Client: The target is bacterial RNA-binding protein S4, possibly a single domain of it: MEIIEFELKDEYIELNKLLKFTGVCDTGGDAKMSIDQGLVKYNNQVETQRRKKVRKGDTIQFQQYQIEIR

The starting antibody Fv has its heavy chain (HC) and light chain (LC) each numbered sequentially: VH: EVQLVESGGGLVQPGGSLRLSCAASGFPFEYHKMNWVRQAPGKGLEWVGEIKMKVFNYTTHYAESVKGRFTISRDDSKNSLYLQMNSLKTEDTAVYYCARLGSGPGPSKDSELTKSPWGQGTTVTVSS VL: DIVMTQTPLSLSVTPGQPASISCKSSQSVVDDQGFTYLNWVLQKPGQSPQRLIYEVSNRASGVPDRFSGSGSGTDFTLKISRVEAEDVGVYYCMQDLSPTTFGQGTKLEIK

Here is the predicted structure of the unmutated complex.
Amino acid sequence: MEIIEFELKDEYIELNKLLKFTGVCDTGGDAKMSIDQGLVKYNNQVETQRRKKVRKGDTIQFQQYQIEIR
Amino acid sequence: EVQLVESGGGLVQPGGSLRLSCAASGFPFEYHKMNWVRQAPGKGLEWVGEIKMKVFNYTTHYAESVKGRFTISRDDSKNSLYLQMNSLKTEDTAVYYCARLGSGPGPSKDSELTKSPWGQGTTVTVSS
Amino acid sequence: DIVMTQTPLSLSVTPGQPASISCKSSQSVVDDQGFTYLNWVLQKPGQSPQRLIYEVSNRASGVPDRFSGSGSGTDFTLKISRVEAEDVGVYYCMQDLSPTTFGQGTKLEIK
């Protein structure tokens, strides 16, 4: 599992934008499809809301990556 | 070190077939969409096609100029990308590159996630 | 397909002077989530292409800060603040929103 530390500047970031912004997804379409298909975990739970608000302290898992929000 | 190395180019007659290979190393190949791009002598870059990851069922898309004649495949266990070219035409003469084109900004400017590697290319010549 | 149009197609620059390349797309390269799929690629003489700029303005790893990208919607610009001899080559803008397409290329030479 490869850890990515993401520094959140705002109150939240939408899950689809986070996946594209961190580069774990190459395109916004890949991010959208990955979430829709249940391939992404938000705090150890499968998440299917593309615009799920992600906040400091949250953890995202996708493929080999774990994104830790600070 | 991130590397892409193409092979399999050569001289072939019109109507013939050729299979190109691309060996990837230094990044998690299986998690990235891969592309073929070509460049005819003295010309600019032309996208040939793409193949998505296993999670997207290896879906492929092709430029109209090659659709129906070229097939892209990959073997994630061997970190390899392939281009099968059938019914070759003289206008298919080019240097063929494999490339990882898409990547996001990421929180780390130097991470593997921000790289977009291109291979050194392999030359295909279609001539009588 | 989205047509990418570059100007100029050829540019001859005195070392140390600035250079600017324009890229216009036939339609927006922004997706429904607000991401802009505009990149710049350099092919140096005898070499394979390499990415310079991704998502309009972000420099790829190892690219000097004299390179900068800007623009929005359909109008984009690559600037080199002080051209050096190693900057010679052909610069392509490229979009990856729909089937990938490249501009015609801009050849940069040193005079």

Consultant: All structures and binding outcomes here are computed predictions, not experimental measurements.

Client: The first candidate is LC Q33L, in CDR-L1. The glutamine rests against target N16 and hydrogen-bonds to it. How does leucine do?

Consultant: It comes out far ahead in the prediction and becomes the reference, the design on which further mutations are made. Leucine gives up the hydrogen bond but touches target N16, G28 and K32. A nonpolar side chain fitted between these helical residues is probably worth more than one exposed polar bond.

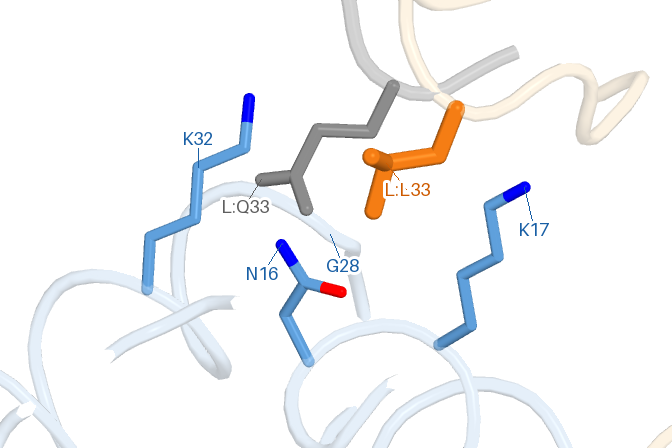
LC Q33L beside target N16, K17, G28 and K32, with the old side chain gray, the new one orange and target residues blue. Throughout, dashed lines are the polar contacts of just the one model drawn; the description keeps to bonds found in a majority of the models.

Client: In the same loop, LC F35 lies against target K17, K20 and F21. What about LC F35S?

Consultant: That candidate falls far behind the reference. Serine only grazes target K20, and LC L33 loses target K32. The ring likely covers the hydrocarbon stems of the lysines and the neighboring phenylalanine, a surface serine is too small to span.

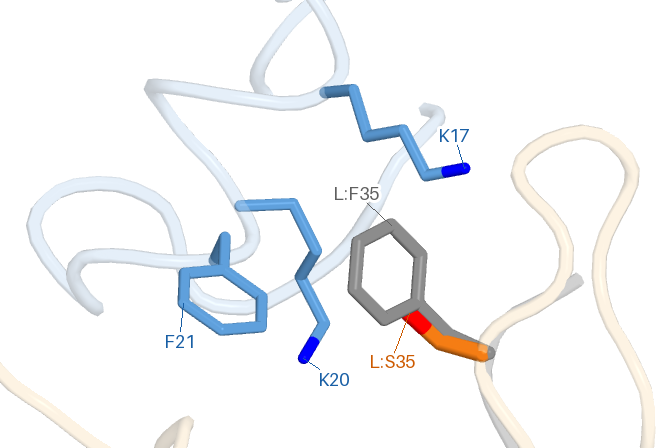
LC F35S with target K17, K20 and F21.

Client: HC P105, in CDR-H3, only brushes target K20, F21 and T22. What does HC P105R do?

Consultant: It comes out ahead and joins LC Q33L in the reference. Arginine leans on target F21, though it also brings its positive charge near target K20. HC P107 shifts from target F21 to I4, and HC G106 loses its backbone hydrogen bond to target F21. Removing proline may let the loop settle differently, but these mixed changes offer no clear explanation.

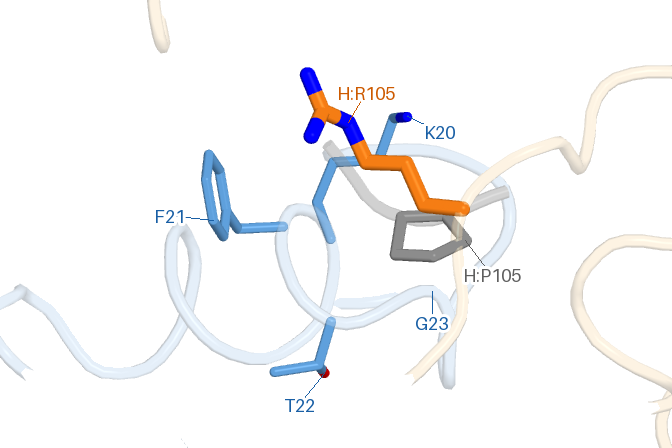
HC P105R with target K20, F21, T22 and G23.

Client: HC F56, in CDR-H2, sits against target D30 and M33. Does adding a hydroxyl through HC F56Y matter?

Consultant: The prediction is about level, so phenylalanine stays. Tyrosine keeps both contacts and adds hydrogen bonds to the target's D30 side chain and the backbone of G29 and D30. Those bonds may only repay the cost of taking polar groups out of water.

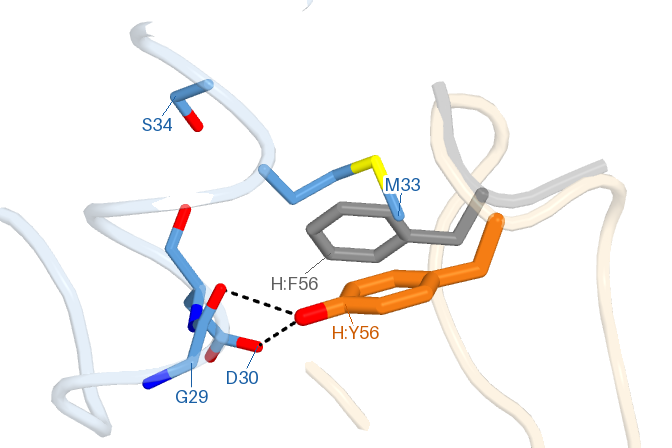
HC F56Y with target G29, D30, M33 and S34.

Client: HC R105 touches target F21 and lies near the like charge of target K20. What happens with HC R105I?

Consultant: It lands behind the reference. Isoleucine merely skims target G23, while HC E112 loses a hydrogen bond to target Y65 and HC L113 leaves target V24. The shorter, branched side chain seems unable to reach target F21, and removing the charge does not compensate.

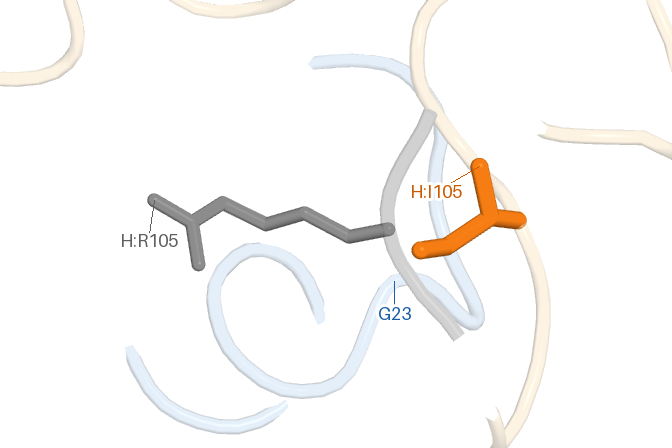
HC R105I near target G23, with the old binder laid onto the new pose.

Client: And HC R105W, putting an aromatic ring where arginine meets target F21?

Consultant: The prediction puts it far behind. Tryptophan still contacts target F21 and adds a backbone hydrogen bond to it. Elsewhere, the salt bridge from LC E55 to target K20 disappears, while one forms from HC K52 to target D30. The bulky ring may disturb the area around target K20; touching F21 is evidently not enough.

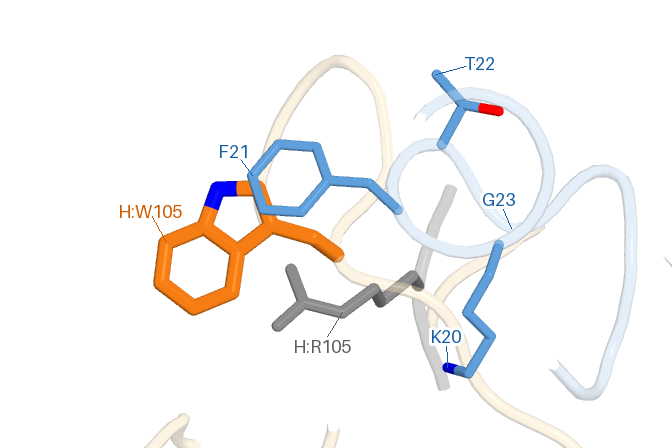
HC R105W with target K20, F21, T22 and G23.

Client: In the current reference, LC L33 contacts target N16, K17 and K32. How does LC L33V compare?

Consultant: It comes out far behind. Valine touches target N16, K17, K20 and G28 but no longer reaches K32. LC F35 also loses target K17, and LC E55 loses its salt bridge. The shorter side chain probably makes the loop sit differently, at its neighbors' expense.

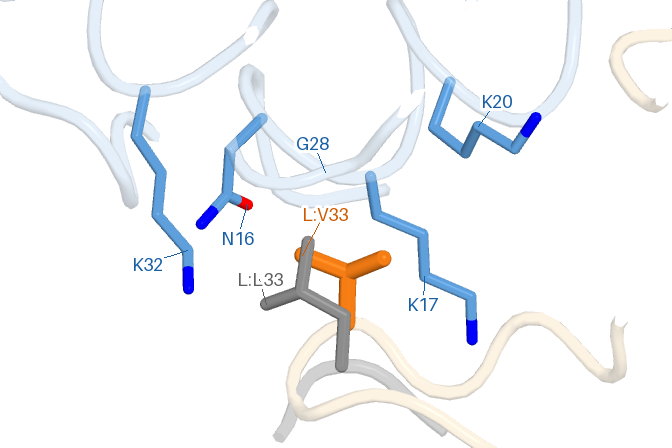
LC L33V with target N16, K17, K20, G28 and K32.

Client: LC Y37, also in CDR-L1, rests on target K20 and T27 and hydrogen-bonds to the backbone of target G28. What about LC Y37L?

Consultant: This one trails the reference in the prediction. Leucine retains only a faint contact with target K20. It has neither the ring's reach nor the hydroxyl, so both packing and hydrogen bonding may matter, though this mutation cannot separate them.

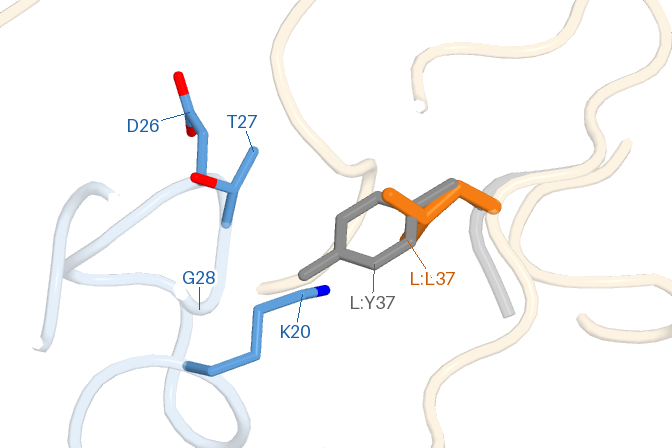
LC Y37L with target K20, D26, T27 and G28.

Client: LC F35Q puts a long polar side chain where the ring meets target K17, K20 and F21. Where does it land?

Consultant: Far behind the reference. Glutamine keeps only target K20, while LC L33 loses target K17 and LC Y37 loses its contact with target K20. That suggests the ring both covers the helix and helps position the binder residues on either side.

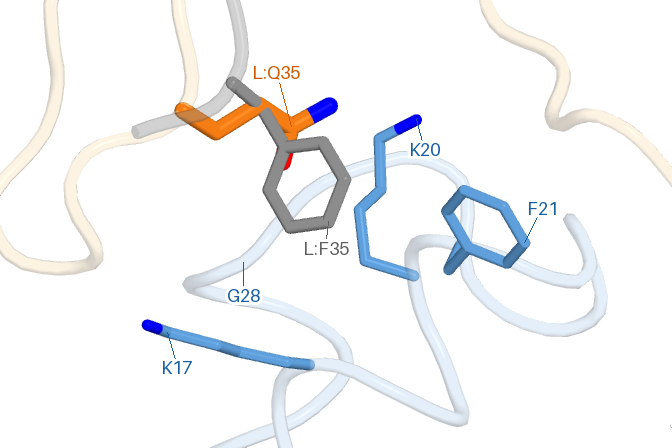
LC F35Q with target K17, K20, F21 and G28.

Client: Two of that ring's partners, target K17 and K20, are positively charged. How does LC F35E fare?

Consultant: It also comes out far behind. Glutamate forms no salt bridge with either lysine and hardly reaches target K20. Taken with serine and glutamine, this suggests that the spot calls for a broad nonpolar face, despite the charges at the lysine tips.

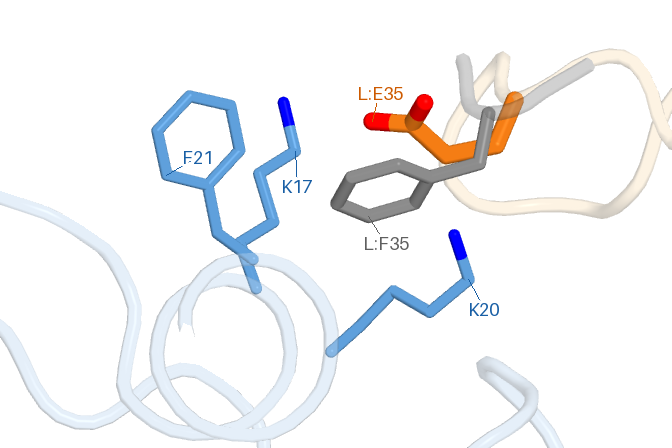
LC F35E with target K17, K20 and F21.

Client: HC L113, in CDR-H3, nestles against target G23, V24 and Y65. What is the result of HC L113P?

Consultant: The candidate falls behind in the prediction. Proline makes no lasting target contact, and neighboring HC E112 loses its hydrogen bond to target Y65. Lost hydrophobic packing is the likely cost, perhaps along with proline's restriction of the backbone.

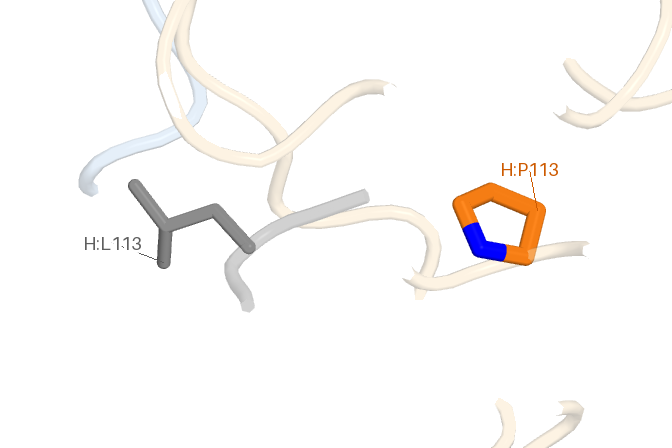
HC L113P, with the old binder laid onto the new pose and no target residue close enough to draw.

Client: What if HC L113H places a ring by that same patch of target G23, V24 and Y65?

Consultant: It comes out behind as well. Histidine finds no stable contact, and the rest of the interface is unchanged. Since both replacements let go of the patch, leucine's nonpolar fit is the simplest explanation for its advantage.

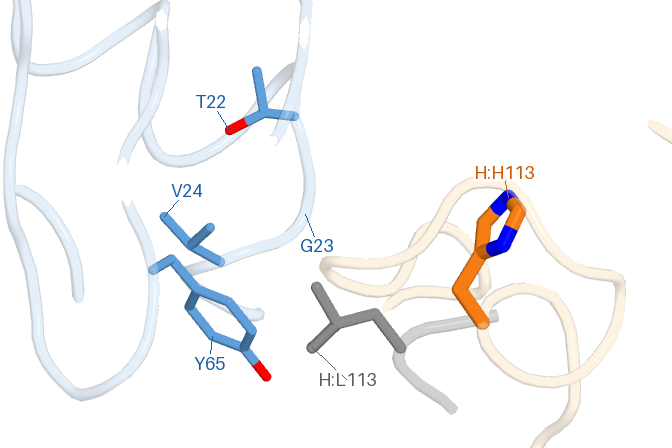
HC L113H with target T22, G23, V24 and Y65.

Client: LC L33F enlarges the leucine that touches target N16, K17 and K32. What does the prediction say?

Consultant: It places the candidate far behind. Phenylalanine keeps those partners and adds target G28, but adjacent LC D32 loses its salt bridge to target K32. The ring may crowd the site. With glutamine and valine also well behind leucine, size and shape appear to matter as much as hydrophobicity.

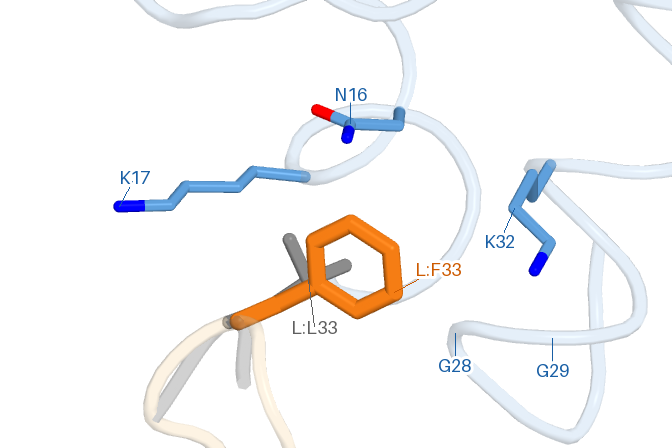
LC L33F with target N16, K17, G28, G29 and K32.

Client: HC E112, in CDR-H3, hydrogen-bonds to target Y65. What comes of shortening it with HC E112D?

Consultant: It comes out ahead and is carried forward in the reference. Aspartate itself has no consistent target contact. Elsewhere, HC Y31 gains target Q64 and HC K52 forms a salt bridge with target D30, while HC L113 loses target G23. The benefit may be indirect, but the same gains appear in candidates that fall far behind, so the contacts alone do not explain it.

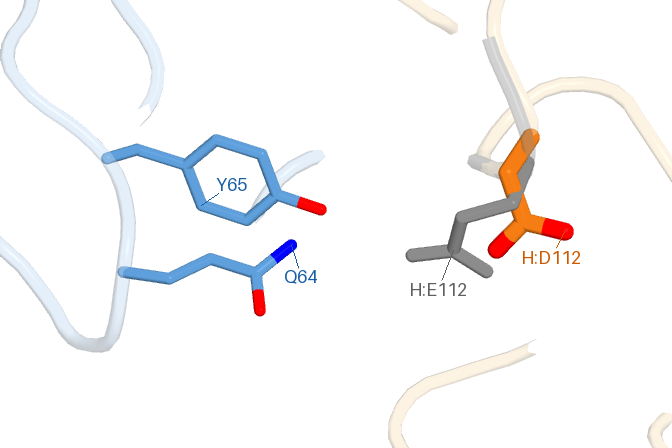
HC E112D with target Q64 and Y65.

Client: HC F56 now lies against target D30, M33 and Q37. How about HC F56E?

Consultant: That drops behind the new reference. Glutamate still touches target M33 but sets a negative charge beside target D30, whose salt bridge with HC K52 is lost. Repulsion and the missing ring probably both contribute, which fits the earlier tolerance for tyrosine.

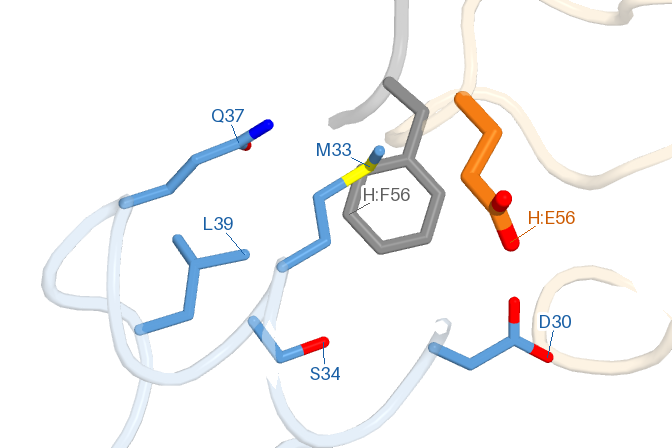
HC F56E with target D30, M33, S34, Q37 and L39.

Client: LC E55, in CDR-L2, makes a salt bridge with target K20. What does shortening this one, LC E55D, do?

Consultant: The prediction has it behind. Aspartate carries the same charge but scarcely contacts target K20. HC F56 also loses target Q37, and HC S103 loses target D26. The salt bridge apparently needs glutamate's extra methylene to cross the gap.

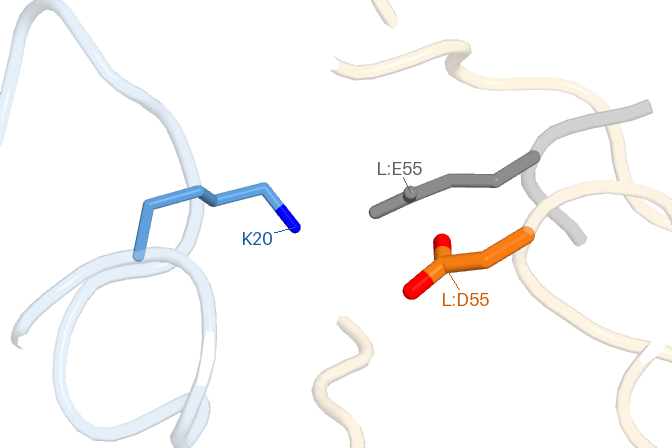
LC E55D with target K20.

Client: HC V55, in CDR-H2, touches target L39. How does HC V55W turn out?

Consultant: It comes out far behind. Tryptophan keeps target L39, reaches Q63 and gains a backbone hydrogen bond to Q37. Meanwhile, HC F56 loses target Q37 and HC S103 loses target D26. Making room for the ring may displace other parts of the binder, although the contacts do not account well for so large a drop.

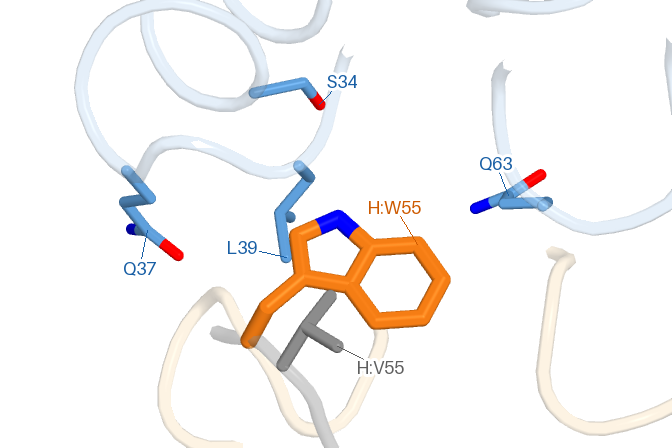
HC V55W with target S34, Q37, L39 and Q63.

Client: Which design is best overall?

Consultant: The one carrying LC Q33L, HC P105R and HC E112D. It comes out far ahead of the start in the prediction, with a confidently modelled interface: VH: EVQLVESGGGLVQPGGSLRLSCAASGFPFEYHKMNWVRQAPGKGLEWVGEIKMKVFNYTTHYAESVKGRFTISRDDSKNSLYLQMNSLKTEDTAVYYCARLGSGRGPSKDSDLTKSPWGQGTTVTVSS VL: DIVMTQTPLSLSVTPGQPASISCKSSQSVVDDLGFTYLNWVLQKPGQSPQRLIYEVSNRASGVPDRFSGSGSGTDFTLKISRVEAEDVGVYYCMQDLSPTTFGQGTKLEIK

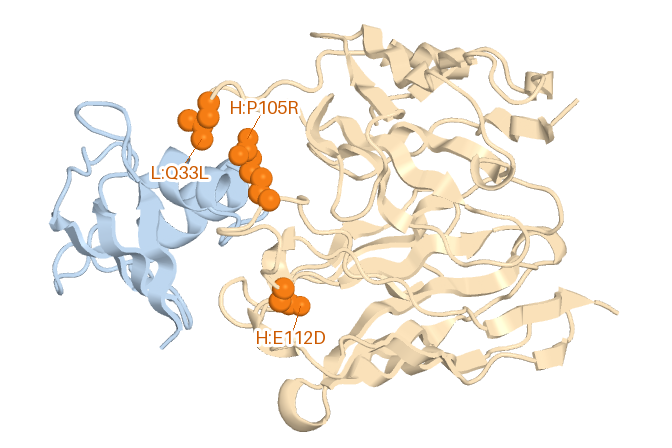
The whole final complex, with the target pale blue, the binder pale orange and the side chains from LC Q33L, HC P105R and HC E112D as orange spheres.

Client: So what does this target want from a binder?

Consultant: The predictions favor a closely fitted CDR-L1 over the target's N16, K17, K20, F21 and K32. That means leucine at LC 33, phenylalanine at LC 35 and tyrosine at LC 37. Acidic residues complement this packing where they can reach a lysine, as LC E55 does with target K20 and LC D32 with target K32.

On the heavy chain, they favor compact valine at HC 55 against target L39, an aromatic ring at HC 56 over target D30 and M33, and leucine at HC 113 against target V24 and Y65. Arginine at HC 105 and aspartate at HC 112 are preferred for less certain reasons.

They disfavor polar replacements for LC F35 or HC L113, a smaller or larger residue at LC 33, tryptophan at HC 55 or HC 105, an acid beside target D30 and a shortened acid at LC 55. Extra contacts or hydrogen bonds do not by themselves improve predicted binding, so each mutation is best judged together with what its neighbors lose.